Client: Which surface of the target does this binder cover?

Consultant: It covers several strands and neighbouring loops of a bacterial LSM domain protein, where acidic side chains lie among hydrophobic ones. All structures here are computed, and each effect reflects a prediction model's assessment of the interface rather than a measurement.

Client: The target sequence is: MSKQLWNYLRSRVQVVTSDGKVIKGFVTDFIDEMDNDEQDEITILIDNPSPDEPTEISLFESEIISIKAIS

The starting minibinder, 93 residues long, is: DPDPDRWRFKVYVEKDGRYYLVRIVLDKNGNVVKLRAYRVPSDNAYNPEIIPLVNGASYYESNGFIREAVEIARRAYARYPSVKGQVIRVRLQ

This is the structural model for those sequences.
């Protein structure tokens, strides 16, 4: 439970992903590693997504370098 | 050298007033390597009441929306191949 991702459910966040992207958005879903047989996982509705990206993505804990709540 | 790359998809389906979640994992060639389908009470993001479909082994054949969800995942993979985890929401006719 290194990042405690469940704390961000229904929060607006900024995330730095493992590939270096910075994502701002709203966390709409959390799935515990026990429930998905993998890792803790969040779903983010992305603020102002570019045409080259989907509007909603999911991230495993290992794909998140840092996460913080914002306004 | 362990890891075949995998792409994850959560396809939320509304059909005939019912809500479903289809979780799909594709390999780099678009083959389905994991498939789970659930009837859900709504688009509730944290839902302990997810009800598994009765016959997982044959639900491709008996539940056409699952086949459509796989096709949706394949198109999403083709469109955004660098995104490892995608969420798609769709209403089917």
């Amino acid at each position: 439970m290194s990042k405690q991702l469940w704390n961000y459910l229904r929060s607006r966040v900024q995330v730095v992903t493992s590939d270096g992207k910075v994502i701002k958005g709203f966390v709409t879903d959390f799935i515990d590693e026990m429930d998905n047989d993998e890792q803790d996982e969040i779903t983010i509705l992305i603020d102002n997504p570019s045409p080259d990206e989907p509007t909603e993505i999911s991230l495993f804990e290992s794909e998140i370098i840092s996460i913080k709540a914002i306004s | 050298d362990p890891d075949p790359d995998r792409w994850r998809f959560k396809v939320y389906v509304e059909k005939d007033g019912r809500y479903y979640l289809v979780r799909i994992v594709l390999d780099k060639n678009g083959n389905v390597v994991k498939l789970r389908a659930y009837r859900v009470p709504s688009d509730n993001a944290y839902n302990p009441e997810i009800i598994p479909l009765v016959n997982g082994a044959s639900y491709y054949e008996s539940n056409g929306f699952i086949r459509e969800a796989v096709e949706i995942a394949r198109r999403a993979y083709a469109r955004y191949p660098s995104v490892k985890g995608q969420v798609i929401r769709v209403r089917l006719q």

What does Q86K do to the binder?

Consultant: Binder Q86, in strand 5, only grazes target E56 and S58. The variant is predicted to bind worse. It has no reliable pose, so contacts cannot explain the loss.

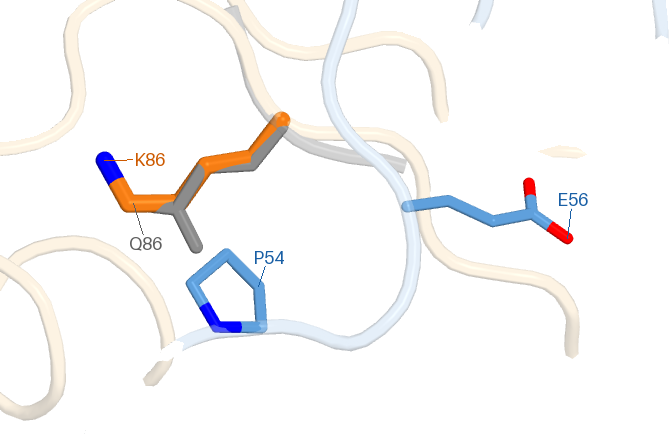
Q86K near target P54 and E56, with the old side chain gray, the new one orange and target residues blue. Each close-up shows one of several predicted models, with close polar atoms joined by dashes; the text goes by what most predictions agree on, which may be fewer bonds.

Client: What about I50Y with Y80F?

Consultant: Both are in binder loops: I50 has no consistent contact, while Y80 rests against target D52, E53 and P54. The modelled interface improves, and the pair becomes the baseline. F80 keeps that packing and Y50 finds no steady partner, so the contacts single out neither mutation.

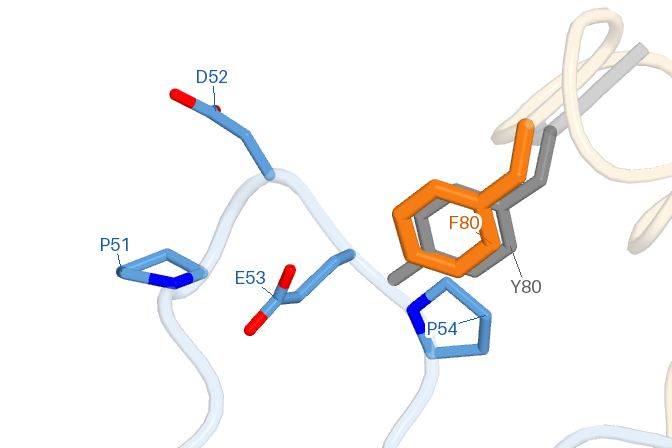
Y80F beside target P51, D52, E53 and P54.

Client: And R8K?

Consultant: Binder R8, in strand 1, hydrogen-bonds to the backbone and side chain of target S58, lies against F60 and forms a salt bridge with E63. Lysine is predicted to be very damaging. No dependable pose emerges, suggesting that charge alone cannot replace arginine's branched hydrogen-bonding group.

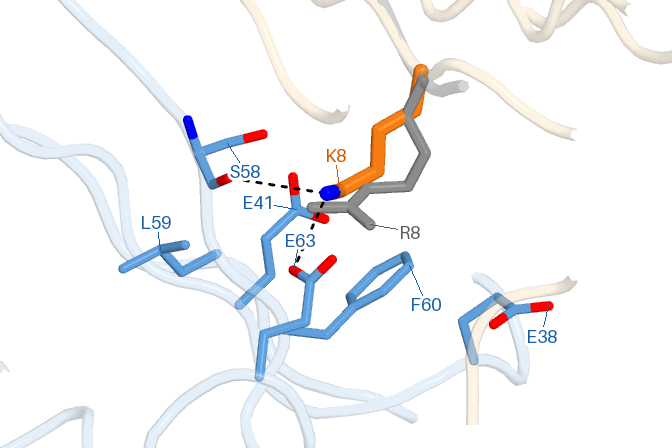
R8K near target S58, F60 and E63.

Client: How do F80Y and V87S fare together?

Consultant: Binder F80 covers the target's D52–P54 loop. V87, in strand 5, contacts target E56 and I57 and pairs its backbone with E56. This variant is a poorer predicted binder. Y80 keeps the loop contacts, while S87 hydrogen-bonds to target T43 and S58, perhaps a poor trade for valine's packing and strand pairing.

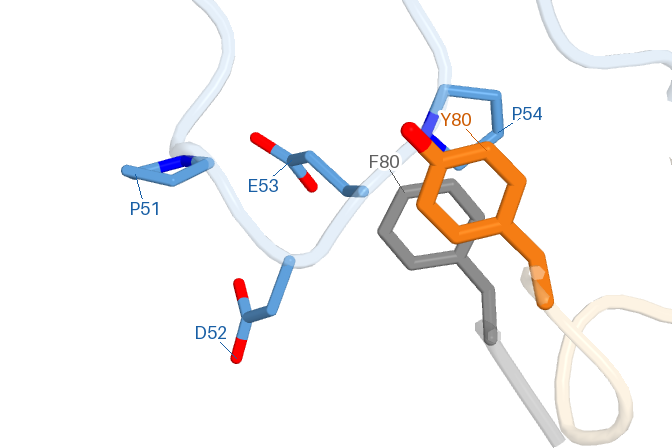
F80Y beside target D52, E53 and P54.

Client: What happens with F80K?

Consultant: This removes the binder's ring from target D52, E53 and P54. The variant is predicted to bind far worse. Its placement is uncertain, but the acidic loop seems to need a broad packing surface more than an opposite charge.

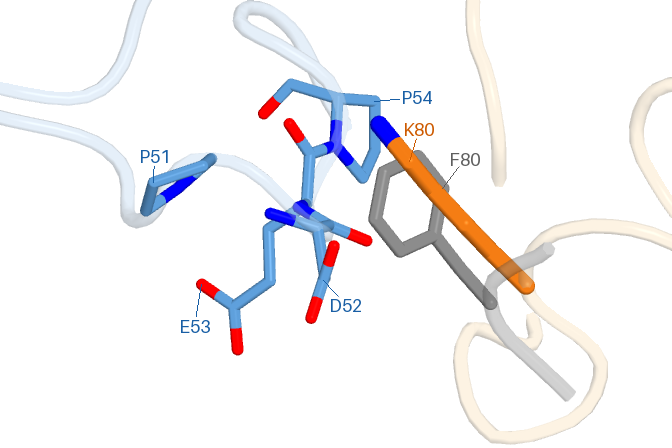
F80K near target D52, E53 and P54.

Client: And R8I with Y50K?

Consultant: Binder R8 engages target S58, F60 and E63, whereas Y50 has no regular partner. The pair is predicted to be very harmful. There is no trustworthy pose; losing arginine could suffice, given R8K, but Y50K's share is unknown.

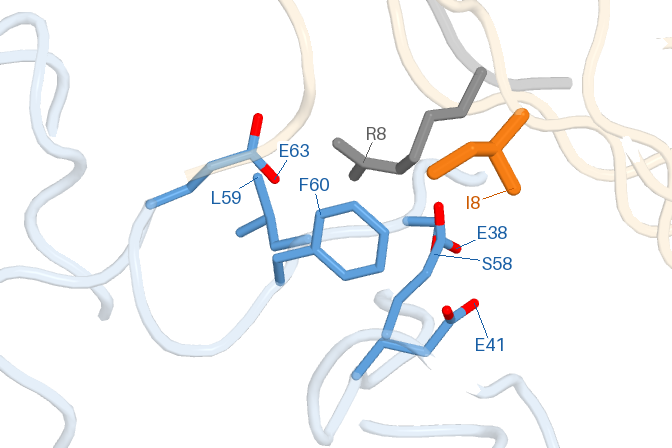
R8I near target S58, F60 and E63.

Client: What does V83Y do?

Consultant: Binder V83, in a loop, touches only target P54. The mutation is predicted to be advantageous and joins the baseline. Y83 reaches target K21, E53, P54 and I57, and the backbone of binder S82 hydrogen-bonds to K21. The wider coverage probably outweighs binder R23 losing contact with target N36.

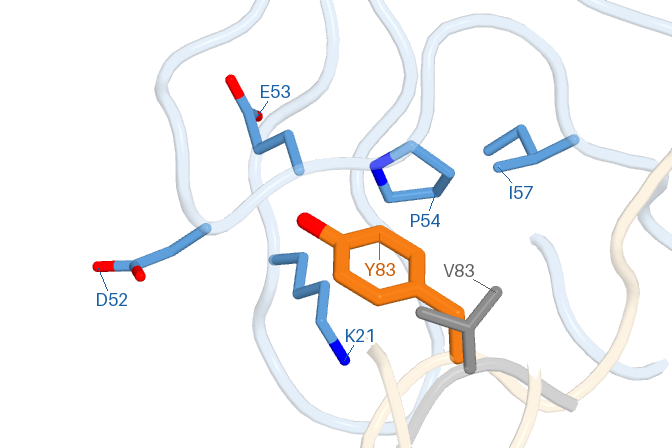
V83Y among target K21, E53, P54 and I57.

Client: What about F80P?

Consultant: Binder F80 still sits against the target's D52–P54 loop. With proline, the modelled interface deteriorates sharply. P80 makes no lasting contact, and new contacts elsewhere do not compensate. Proline lacks the aromatic surface and may also distort the binder loop.

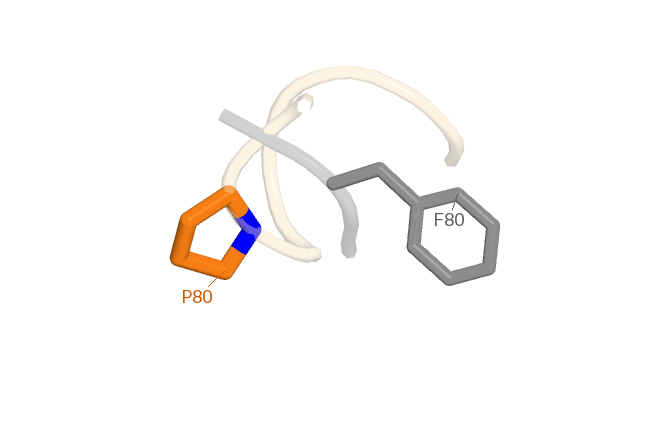
F80P, with the old binder laid onto the new pose and no target residue close enough to draw.

Client: And F80Y with R89Q?

Consultant: Binder F80 contacts that same loop, and R89, in strand 5, forms a salt bridge with target E56. This is a much poorer predicted binder. Y80 keeps its packing and hydrogen-bonds to the backbone of target E53, but Q89 hardly reaches E56. The missing salt bridge is the likelier cause.

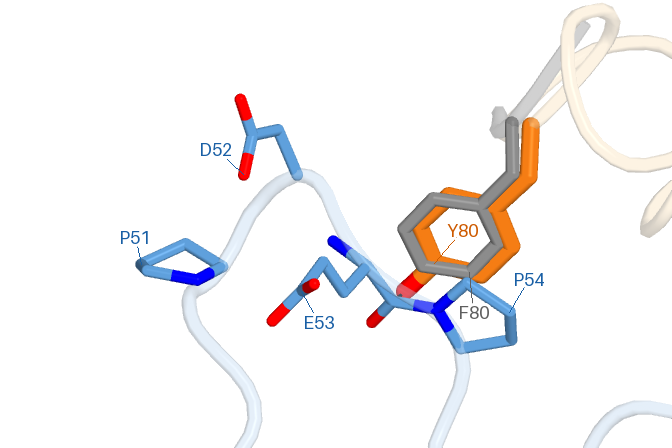
F80Y alongside target P51, D52, E53 and P54.

Client: What does F80Y do alone?

Consultant: It adds a hydroxyl to the ring facing target D52, E53 and P54. This is predicted to be harmless, with no clear gain, so the baseline keeps F80. The hydrogen bond to the E53 backbone apparently adds little. That points to V87S and R89Q in the earlier losses, and tentatively to I50Y in the earlier gain.

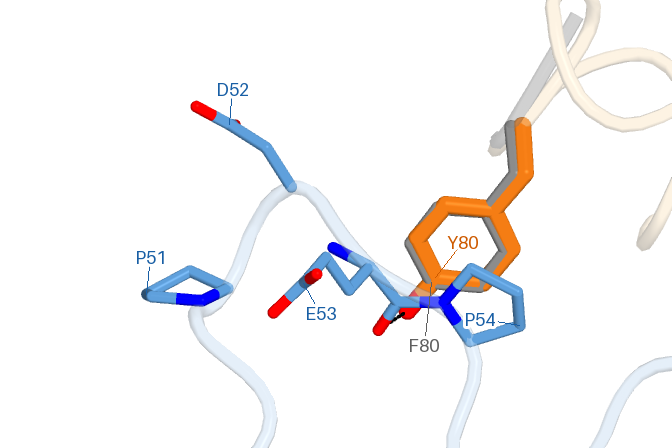
F80Y next to target D52, E53 and P54.

Client: How about Q86A?

Consultant: Binder Q86 now brushes target P54, E56, I57 and S58. Alanine is predicted to be harmful. A86 settles against P54, so the contacts offer no clear explanation, though both replacements suggest a preference for glutamine.

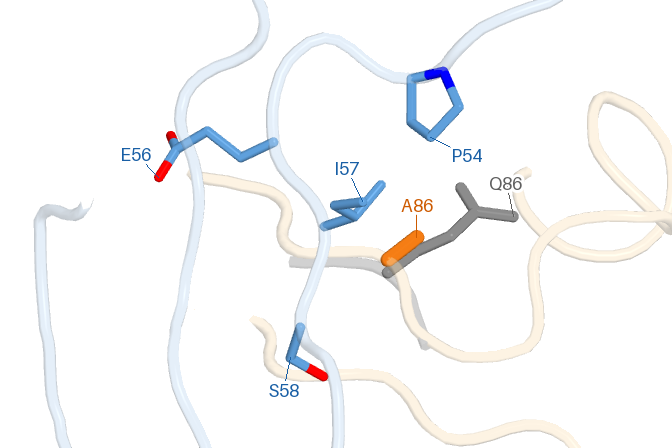
Q86A near target P54, E56, I57 and S58.

Client: And K10L?

Consultant: In this baseline, binder K10 in strand 1 forms a salt bridge with target E41 and a hydrogen bond with T43. The variant is predicted to bind better and becomes the baseline. L10 only skims target I31, E41, T43 and S58, but binder R8 now pairs with target E41, and binder Y12 hydrogen-bonds to target D29. Removing lysine may free E41 for arginine.

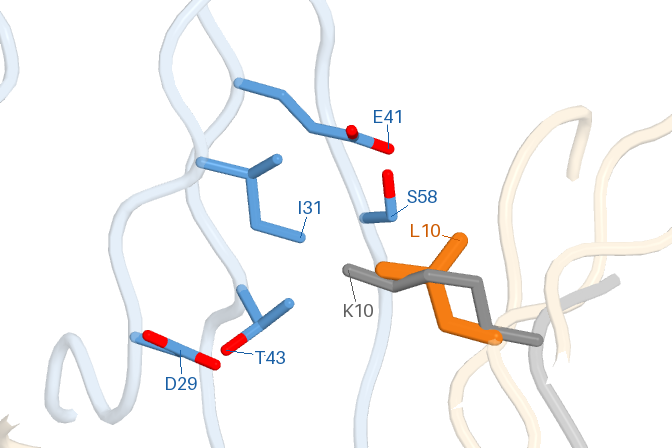
K10L among target D29, I31, E41, T43 and S58.

Client: What does F80K do on this baseline?

Consultant: Binder F80 again starts against target D52, E53 and P54. Lysine is predicted to be severely damaging. K80 touches E53 and P54 but loses D52 and forms no salt bridge, consistent with this site favoring a ring.

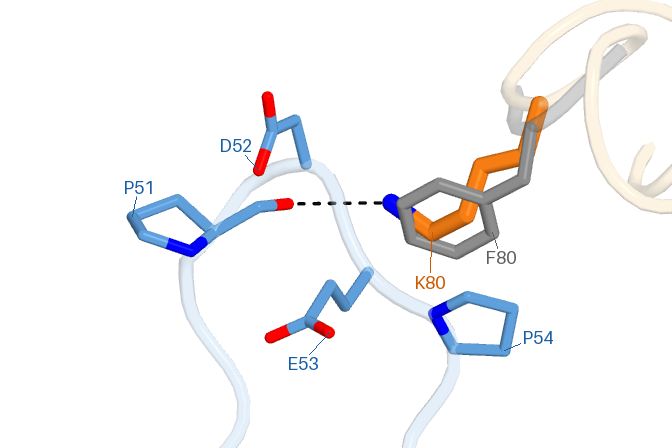
F80K beside target P51, D52, E53 and P54.

Client: What about R6E with F80Y?

Consultant: Binder R6 is a loop residue without a steady partner, and F80 covers the target's D52–P54 loop. The modelled interface deteriorates. Y80 retains the packing and bonds to the backbone of target E53, while E6 stays unengaged. Since F80Y alone is tolerated, R6E is the likelier cause, perhaps through repulsion from the acidic target.

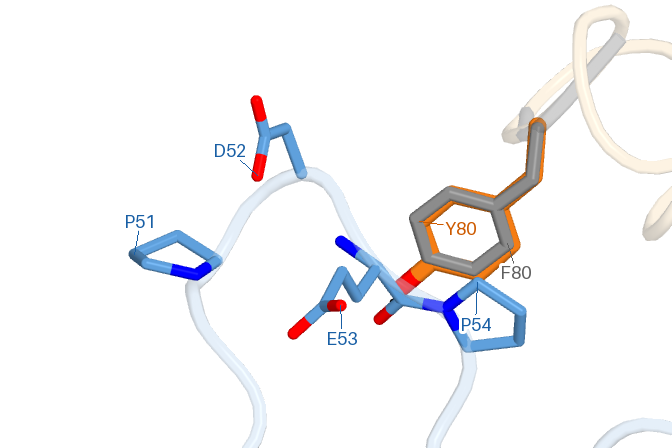
F80Y facing target D52, E53 and P54.

Client: And D3A with R89L?

Consultant: Binder D3, in a loop, has no persistent contact, while R89 pairs with target E56. The variant is predicted to bind worse. A3 remains unengaged and L89 merely grazes E56. As with R89Q, the lost salt bridge is a plausible reason, although neither mutation appears alone.

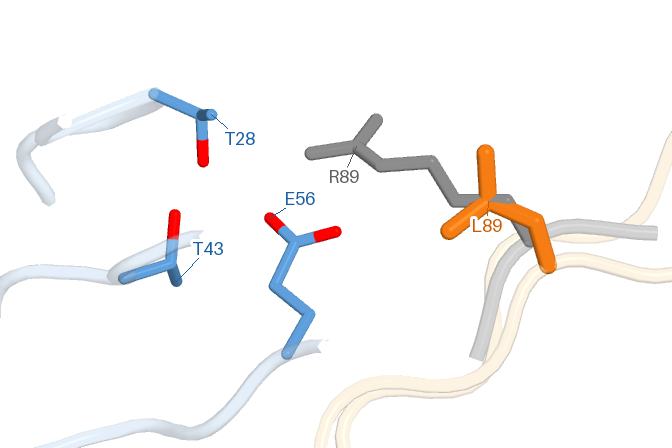
R89L near target T28, T43 and E56.

Client: How does R8G fare?

Consultant: Binder R8 now bridges target E41 and E63, besides engaging S58 and F60. Glycine makes this a far poorer predicted binder. G8 holds none of those contacts, which supports arginine's role as an anchor.

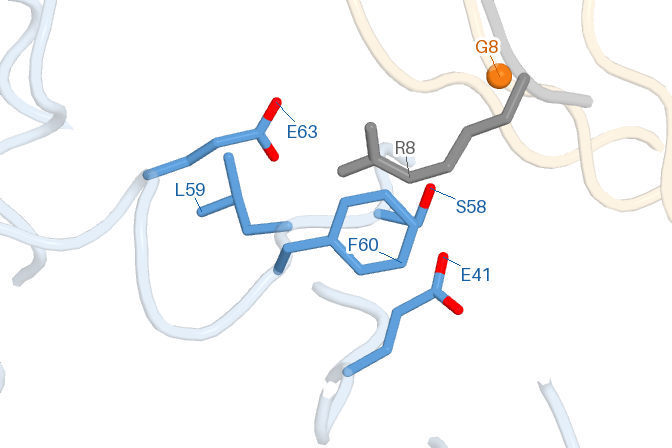
R8G near target E41, S58, F60 and E63.

Client: What about Y46W with Y50M?

Consultant: Binder loop residue Y46 lies against target R10 and hydrogen-bonds to it, and binder Y50 now touches target D35. The pair is predicted to be tolerated, with little change, so the baseline stays. W46 contacts target L9 instead, and M50 keeps D35, suggesting that other bulky side chains can serve here.

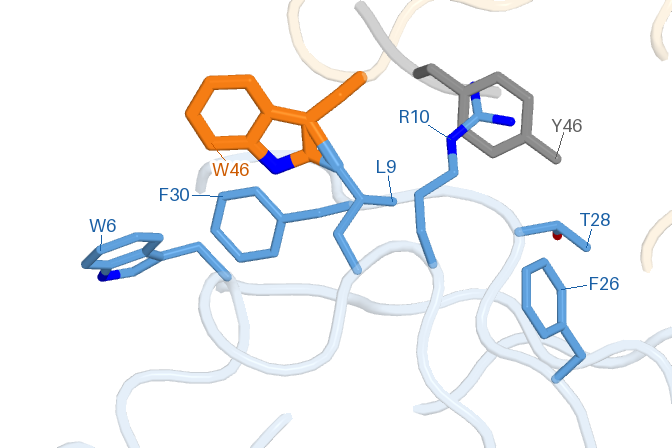
Y46W near target W6, L9, R10 and F30.

Client: And L10P?

Consultant: Binder L10 lightly touches target I31, E41, T43 and S58. The variant is predicted to bind much worse. P10 has no stable contact and the pose shifts, breaking the links from binder R8 to target E41 and from binder Y12 to target D29. Proline, lacking a backbone NH, probably disrupts strand 1.

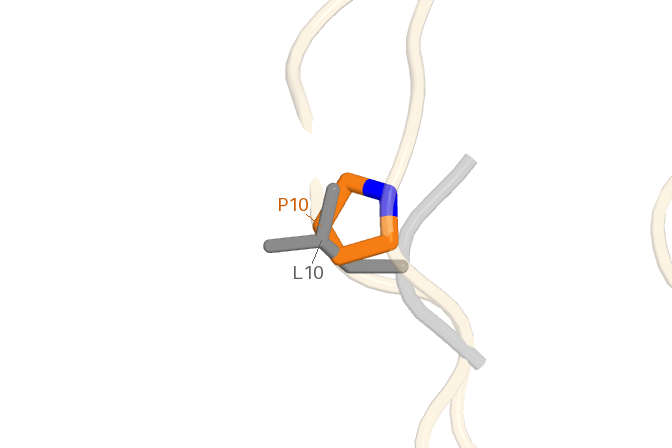
L10P, with the old binder overlaid on the new pose and no target residue near enough to show.

Client: Which design is best overall?

Consultant: The one carrying K10L, I50Y, Y80F and V83Y, which has a confidently modelled interface and is predicted to bind far better than the start.

Its sequence is: DPDPDRWRFLVYVEKDGRYYLVRIVLDKNGNVVKLRAYRVPSDNAYNPEYIPLVNGASYYESNGFIREAVEIARRAYARFPSYKGQVIRVRLQ

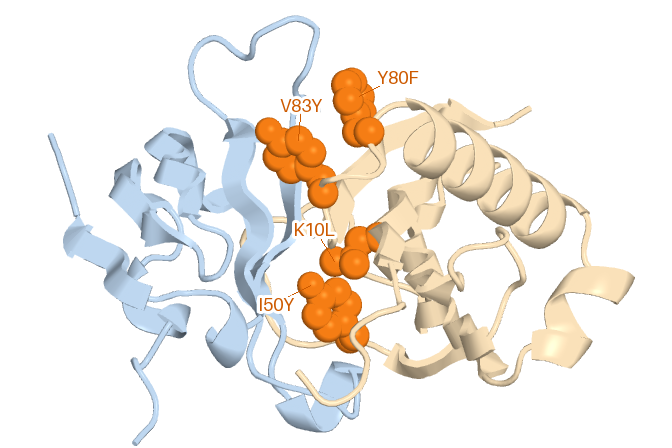
The whole final complex, with the target pale blue, the binder pale orange and side chains that differ from the start as orange spheres.

Client: What does this target want from a binder?

Consultant: The predictions favor arginine at binder position 8, engaging target E41, S58, F60 and E63, and aromatic rings around target P54: phenylalanine or tyrosine at 80, and tyrosine at 83. In strand 5, where binder G85 and V87 pair with the target backbone, they favor glutamine at 86, valine at 87 and arginine at 89, facing target E56. Leucine is preferred to lysine at 10, while 46 and 50 appear to accept other bulky residues.

They disfavor replacing R8, putting proline at 10 or 80, and probably adding negative charge at 6. Although the target is acidic, lysine is also disfavored at 80 and 86, so positive charge appears useful only where its geometry fits.